# A nanobody against ferredoxin, mutation by mutation

The target is ferredoxin: MEQNFNVTIRLNGKTQTFSCSSDQTIISGAESAGIELPSSCCAGLCTTCAARLSEGKIDQPDAMGIKPELQDEGYVLLCVAYPRSDLSIEAGQEDALYEAQFGQYQK

The starting nanobody, numbered sequentially along its chain: QVQLVETGGGLVQPGGSLRLSCTASGFLSGIAYETWYRQAPGKQRELVAVISVRGGKANYTDSVRGRFTISRDNTKNMVYLQMNSLKPEDTAVYYCNVYGTDSWGQGTQVTVSS

Modelled complex:
Amino acid sequence: MEQNFNVTIRLNGKTQTFSCSSDQTIISGAESAGIELPSSCCAGLCTTCAARLSEGKIDQPDAMGIKPELQDEGYVLLCVAYPRSDLSIEAGQEDALYEAQFGQYQK
Amino acid sequence: QVQLVETGGGLVQPGGSLRLSCTASGFLSGIAYETWYRQAPGKQRELVAVISVRGGKANYTDSVRGRFTISRDNTKNMVYLQMNSLKPEDTAVYYCNVYGTDSWGQGTQVTVSS
């Protein structure tokens, strides 16, 4: 059942592609390919690794830091997300996620 | 497992102030957001304030804007809610929570009454 998928990731205007196993997190796959992505504790509560999925399917049962509605809109935590197809991802979305979750409340 | 203890509630007259404190133990490192919620009798629990642990951002529900301030002391792992200009409508049990968890303490009662 283990498969490898091509992950295309965009960060800071740079586009990179790497292979990621269905059994490893996207962060782990990026590290194996020498690609540096924002990350921190990797426990699913931290949002440092937040990203937006534009194509493909992932599985992130431990993504506790993103409310379910935003997960449906393609927000992912790369540190606890597993690929389930080839992916196209915009990394570096921590600020965008905060605004999506809490921007309707007053500053 | 995260354990949360809220303190600082009490009975206060309208226009008064209270400072709530939240002590958290046993929680996971790398948390992103800490929150205060409140629940009045017969109502659903509502978010009052949120603070980002890393970015220094804070947001508030509209009804407390300008009156409440959430803050965090990272050296003591303490989260606070300074409540000024209290109104009877602020009467509720107040809870702190690490966003994304289902871990809740007993809360602290705030009663605003003349």
């Amino acid at each position: 059942m283990e498969q490898n998928f091509n992950v295309t990731i965009r960060l800071n205007g740079k586009t990179q592609t790497f292979s990621c196993s269905s059994d490893q997190t996207i962060i782990s796959g990026a590290e194996s390919a020498g690609i540096e992505l924002p990350s921190s504790c990797c426990a699913g509560l931290c949002t440092t690794c937040a990203a937006r999925l534009s194509e493909g399917k992932i599985d992130q049962p431990d993504a506790m830091g993103i409310k379910p509605e935003l997960q449906d809109e393609g927000y992912v935590l790369l540190c606890v997300a597993y690929p389930r197809s080839d992916l196209s991802i915009e990394a570096g979305q921590e600020d965008a996620l905060y605004e999506a979750q809490f921007g309707q409340y007053q500053k | 497992q995260v354990q949360l203890v809220e303190t600082g509630g009490g009975l206060v007259q309208p226009g008064g102030s209270l400072r709530l404190s939240c002590t958290a133990s046993g929680f996971l490192s790398g948390i992103a957001y800490e929150t205060w919620y409140r629940q009045a009798p017969g109502k659903q629990r509502e978010l009052v304030a949120v603070i980002s642990v890393r970015g220094g951002k804070a947001n508030y529900t509209d009804s407390v804007r300008g009156r409440f301030t959430i803050s965090r002391d990272n050296t003591k792992n303490m989260v606070y809610l300074q409540m000024n200009s209290l109104k009877p409508e602020d009467t509720a049990v107040y809870y702190c929570n690490v966003y994304g968890t289902d871990s809740w303490g007993q809360g602290t009662q705030v009663t605003v009454s003349s």

All structures and binding effects here are predictions, not measurements, and may be mistaken.

## 1. Y33V

Y33V, in the binder's CDR1, was predicted to be very harmful. The tyrosine had hydrogen-bonded to target T47 and rested its ring against T47, Y98 and F102. With valine, no reliable binding pose emerged, probably because this short side chain offered neither the reach nor the hydroxyl.

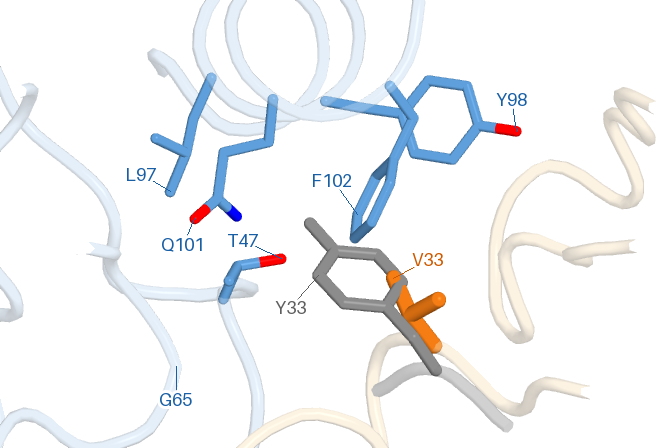
Y33V near target T47, Y98 and F102, with the old side chain gray, the new one orange and target residues blue. The close-ups each come from a single predicted structure, whose polar contacts are dashed; the text counts only contacts that most of the models share.

## 2. S29I/R54Y/G100Y

The prediction for S29I/R54Y/G100Y was severe harm, with no dependable pose. In the binder, CDR1's S29 had lacked a steady contact and CDR3's G100 had only grazed the target. CDR2's R54, however, had formed a hydrogen bond to target T48 and a salt bridge to E94. Losing that positive charge was a plausible cause, though the mutations were not separated.

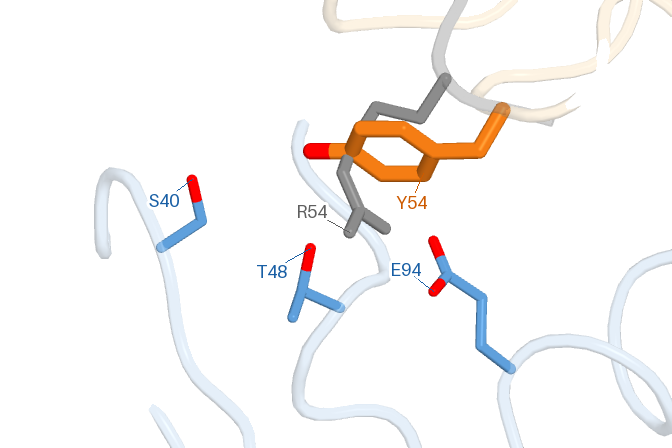
R54Y near target S40, T48 and E94, with the variant laid onto the earlier pose.

## 3. S29L/V50I/A58N

S29L/V50I/A58N was also predicted to be highly harmful, leaving the binder's placement uncertain. Of the original residues, only V50 in CDR2 had made a firm contact, against target F102; A58 had merely brushed Y98, Q106 and K107. These contacts did not explain so large a loss.

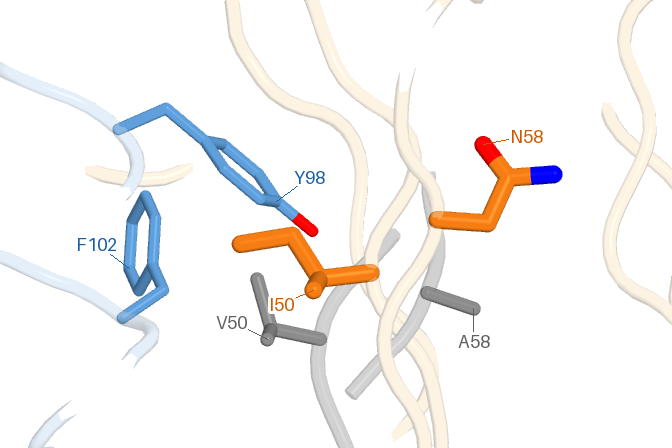
V50I and A58N beside target Y98 and F102.

## 4. S29V/A58E/N59S

S29V/A58E/N59S was predicted to be harmless but brought no gain, so the starting design stayed. Binder positions 29 and 58 remained peripheral. In CDR2, N59 had hydrogen-bonded to target Y98 and the backbone of F102 and Y105; serine kept only the Y98 bond and a contact with Y105. CDR1 lost contacts with target C46 and T47 but gained others with L45. The asparagine's wider network thus seemed dispensable in this combination.

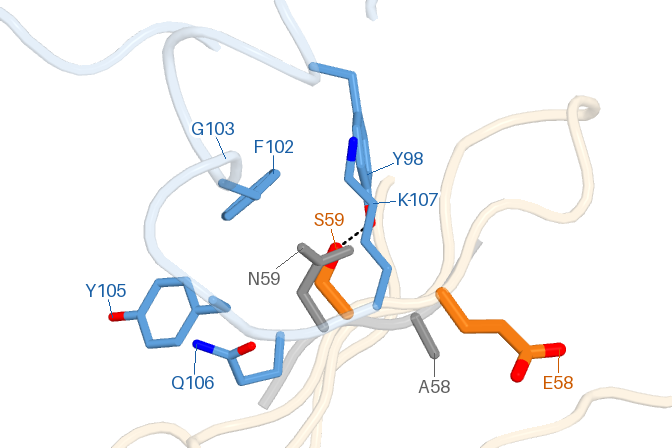
N59S and A58E near target Y98, F102, Y105 and Q106.

## 5. G30I/S52P/K57R

Together, G30I/S52P/K57R were predicted to be harmful. In CDR1, G30's backbone hydrogen bond with target C46 gave way to an isoleucine contact with C41. In CDR2, proline lay against target Y98 as serine had, while arginine formed a salt bridge with E99 in place of lysine's with D95. Binder N59 and Y60 also lost hydrogen bonds to the target backbone, which may have outweighed the new contacts.

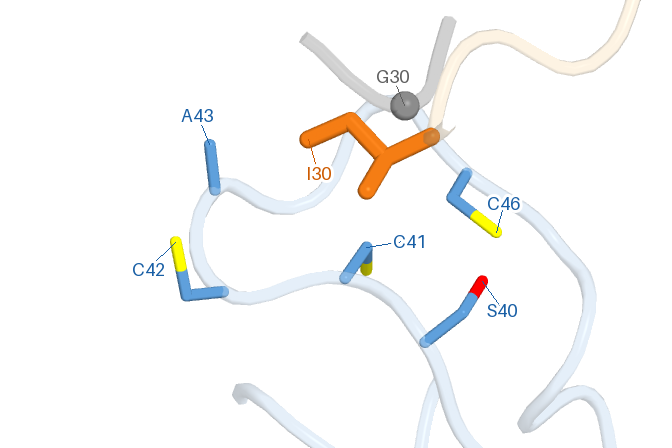
G30I beside target C41, C42 and C46.

## 6. I31L/K57W/G100V

For I31L/K57W/G100V, the predicted effect was strongly harmful, and no trustworthy pose remained. Binder I31, in CDR1, and G100 had only skimmed target L45. K57 had paired with target D95 and leaned on Y98. Tryptophan could not replace that salt bridge, but altered loop shapes might equally have been responsible.

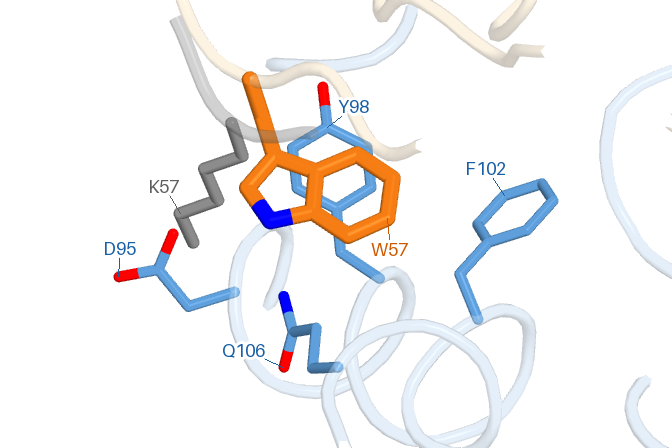
K57W near target D95, Y98 and F102.

## 7. Y33F

Y33F was predicted to be very harmful. Phenylalanine retained the ring that had met target Y98 and F102 but lacked the hydroxyl for hydrogen bonding to T47, and the binder could no longer be placed with confidence. Alongside Y33V, this suggested that the starting pose needed tyrosine's polar tip as well as its bulk.

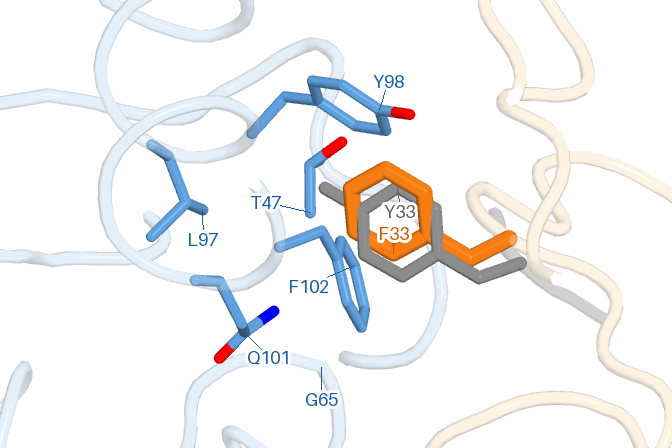
Y33F among target T47, Y98, Q101 and F102.

## 8. A32L

A32L, in CDR1, was predicted to be helpful and became the best design so far. Alanine had sat against target C46 and T47; leucine reached G65, I66 and L77, a nonpolar patch suited to a longer aliphatic side chain.

The pose shifted. Binder V2 met target L45, F27 met G44, and L28 formed a backbone hydrogen bond with G44. Binder Y33 lost its hold on target T47, and N59 lost a hydrogen bond to Y98. Better hydrophobic burial and a reseated CDR1 apparently more than repaid those losses.

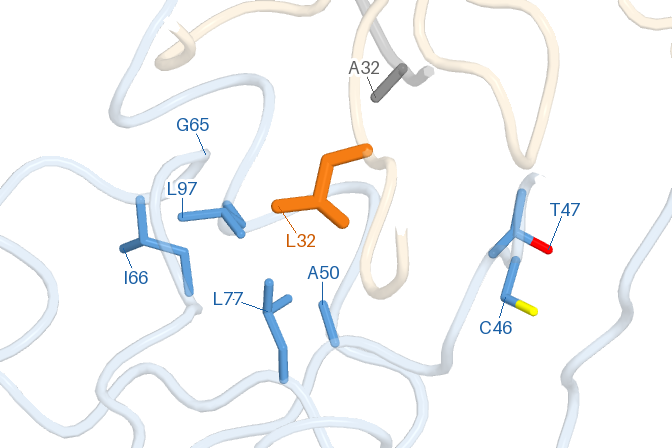
A32L with target C46, T47, G65, I66 and L77.

## 9. F27W

Added to the A32L design, F27W was predicted to be severely harmful. This CDR1 phenylalanine had covered target G44 and C46, whereas tryptophan touched only G44. Farther away, binder N59 lost contact with target Y105. The larger ring may have fitted poorly against the loop, although these modest changes hardly accounted for the size of the drop.

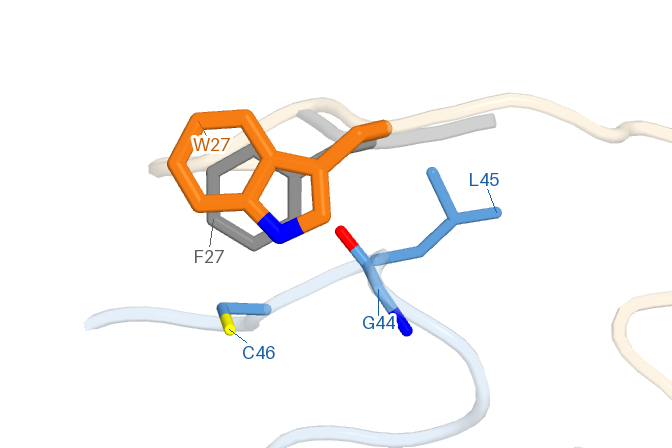
F27W beside target G44, L45 and C46.

## 10. G30A

G30A added only a methyl group to CDR1, yet was predicted to be highly harmful. Alanine touched target V80 but lost glycine's backbone hydrogen bond with C46, as isoleucine had earlier. Glycine permits close approaches and backbone angles that other residues resist, and this position probably needed that freedom.

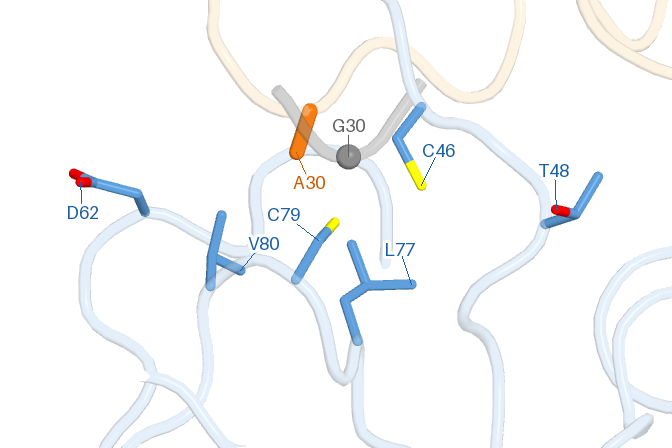
G30A near target C46, C79 and V80.

## 11. T101D

A harmful effect was predicted for T101D, in CDR3. Threonine had scarcely reached target M64, while aspartate pressed against it. Binder A24 also gained a contact with target L45, and K57 a salt bridge with E99. The added contacts did not explain the decline; placing a carboxylate against nonpolar methionine may have carried a desolvation cost.

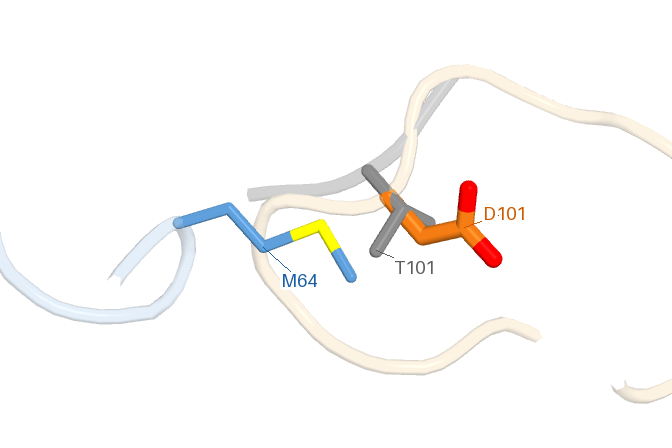
T101D beside target M64.

## 12. I31T/L32M/V53T

I31T/L32M/V53T was predicted to be harmful. Binder I31 had lain against target L45 and shared a backbone hydrogen bond with C46; threonine bonded instead to T47, T48 and E94. Methionine at 32 met target L45 and C46 rather than G65, I66 and L77, and CDR2's position 53 lost its contact with T47.

The pose moved, and binder F27 and L28 left target G44. New polar contacts, including some with target S40, seemingly could not replace the arrangement gained with A32L.

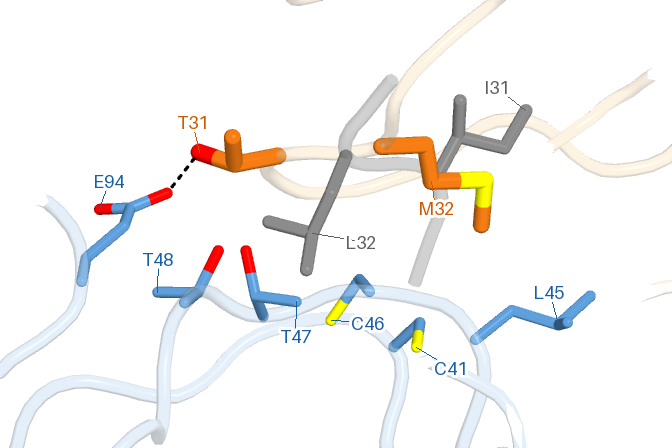
I31T and L32M near target L45, C46, T47 and E94, with the old binder laid onto the new pose.

## 13. V50I/S52P/N59K

The CDR2 combination V50I/S52P/N59K was predicted to be helpful and, with A32L retained, became the best design so far. Isoleucine extended valine's contact with target F102 to Y105, and proline kept serine's contact with Y98. Lysine gave up asparagine's hydrogen bonds but lay along target Y98, F102, Y105 and Q106 and formed a salt bridge with E99. Binder Y33 gained a hydrogen bond to target Q101, while V2 left L45.

Nonpolar side chains suit this aromatic surface, and lysine offers both a hydrocarbon stem and a charged tip. No mutation could be credited alone. V50I and S52P had each appeared in a poorer candidate, showing how a group's outcome can hide the value of its members.

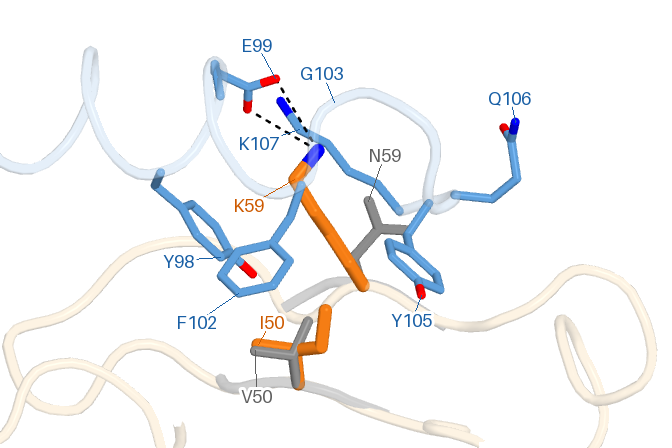
N59K and V50I against target Y98, E99, F102 and Y105.

## 14. I31F/I50V/R54K

On this new background, I31F/I50V/R54K was predicted to be very harmful, yielding no credible pose. Binder I31 had contacted target L45, C46 and T47, and I50 had spanned F102 and Y105. R54 had touched target P38 and T47 while pairing with E94. Lysine preserved the charge but not arginine's reach, and phenylalanine may have crowded CDR1; the cause remained unresolved.

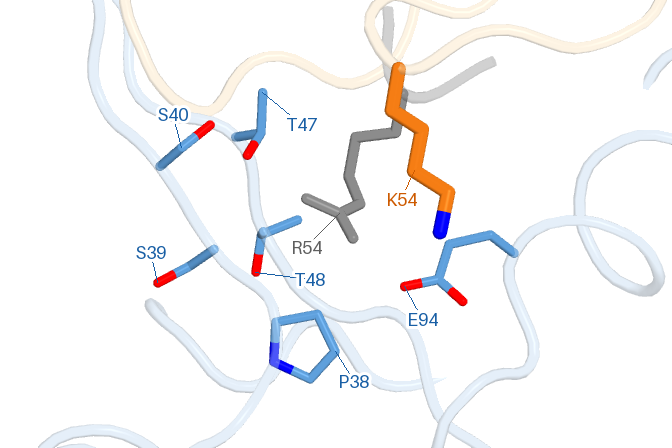
R54K near target P38, T47 and E94, with the variant laid onto the earlier pose.

## 15. I31N

I31N alone was predicted to be strongly harmful. Asparagine abandoned isoleucine's contacts with target L45 and C46 and hydrogen-bonded to T47, T48 and E94, much as threonine had. The pose again shifted, breaking binder L28's backbone bonds with target G44 and C46. A polar residue at 31 appeared to draw CDR1 into a less favorable alignment.

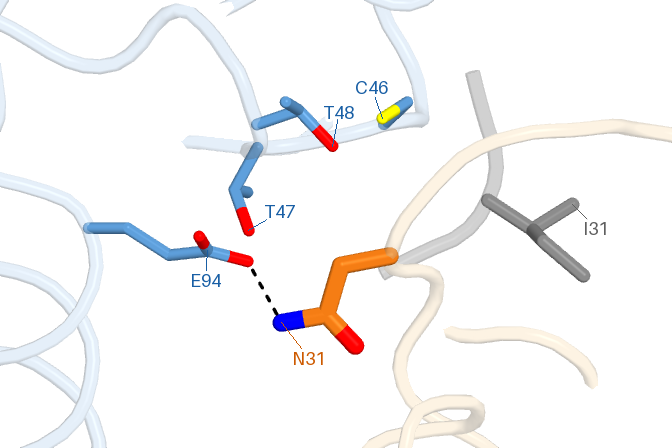
I31N near target C46, T47, T48 and E94, with the old binder laid onto the new pose.

## 16. G30F

Severe harm was predicted for G30F. Where glycine had bonded to the backbone of target C46, phenylalanine left the binder without a convincing pose. This agreed with the alanine and isoleucine candidates: there seemed to be little tolerance for any side chain here.

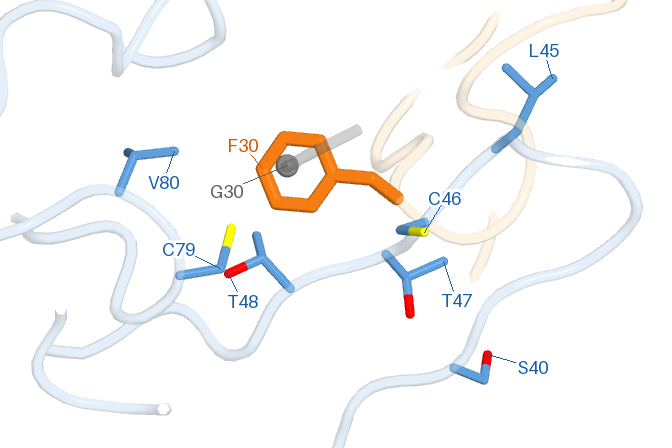
G30F near target C46, C79 and V80, with the variant laid onto the earlier pose.

## 17. P52S/K59N/Y99W

P52S/K59N/Y99W was predicted to be highly harmful, and the pose became unreliable. The CDR2 reversions removed the proline beside target Y98 and the lysine paired with E99. In CDR3, binder Y99 had rested against target G65 and F102. Because S52 and N59 had supported a pose before, suspicion fell on the bulkier tryptophan, though it was never tested alone.

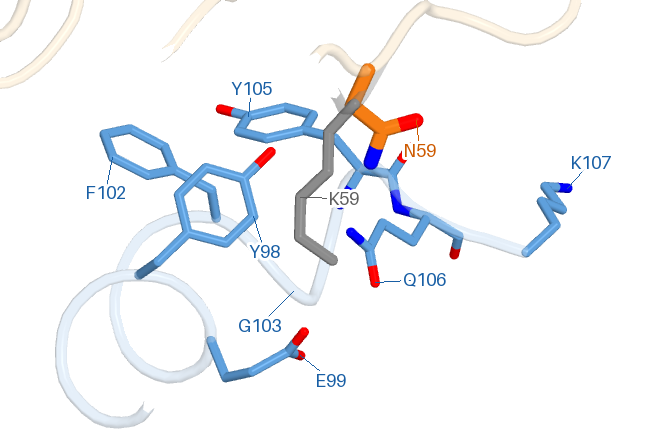
K59N near target Y98, E99, F102 and Y105.

## 18. I31L/A58W/Y99L

I31L/A58W/Y99L was predicted to be very harmful, with no well-defined pose. Leucine moved the branch point of the side chain that had fitted target L45 and T47, and at binder position 99 it removed the ring meeting G65 and F102. Tryptophan added bulk where A58 had only grazed the target. Any of these could have disturbed the fit.

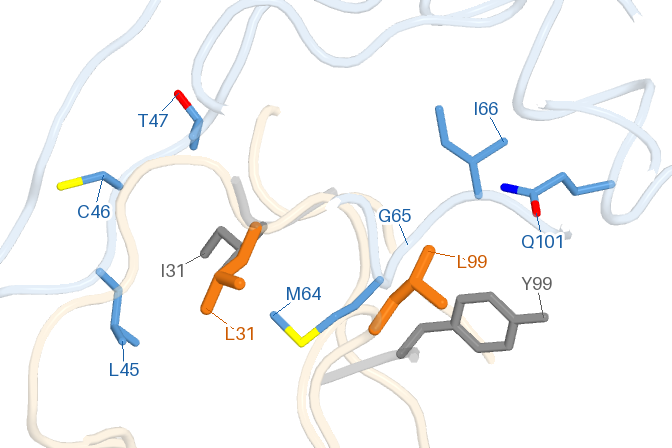
Y99L and I31L near target L45, T47, G65 and I66, with the variant laid onto the earlier pose.

## The resulting design

The best design overall came from candidate 13 and carried A32L/V50I/S52P/N59K. It was predicted to bind far better than the start, with a confidently modelled interface.

Its sequence: QVQLVETGGGLVQPGGSLRLSCTASGFLSGILYETWYRQAPGKQRELVAIIPVRGGKAKYTDSVRGRFTISRDNTKNMVYLQMNSLKPEDTAVYYCNVYGTDSWGQGTQVTVSS

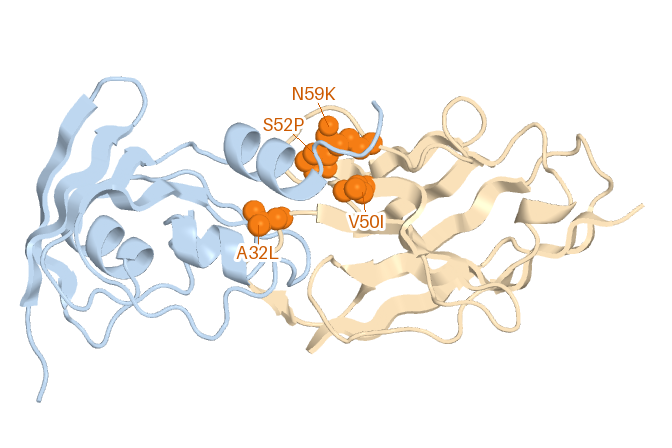
The final complex, with the target pale blue, the binder pale orange and side chains that differ from the start shown as orange spheres.

## What this target wants from a binder

The predictions favored a CDR1 lying close along the target's G44–T47 loop, held by backbone hydrogen bonds from binder positions 28, 30 and 31. That arrangement was best served by phenylalanine at 27, glycine at 30 and isoleucine at 31, with leucine at 32 reaching target G65 and L77.

Around target Y98, F102 and Y105, they favored tyrosine at binder position 33 and the combination of I50, P52 and K59. Binder K59 and R54 supplied positive charges for target E99 and E94, and Y99 met G65 and F102. Support for these CDR2 and CDR3 residues came only from grouped mutations and modelled contacts.

The predictions argued against a side chain at binder position 30, a polar residue at 31, a larger ring at 27, loss of the hydroxyl at 33 and aspartate at 101. New contacts did not compensate when CDR1 lost its backbone pairing with the target loop.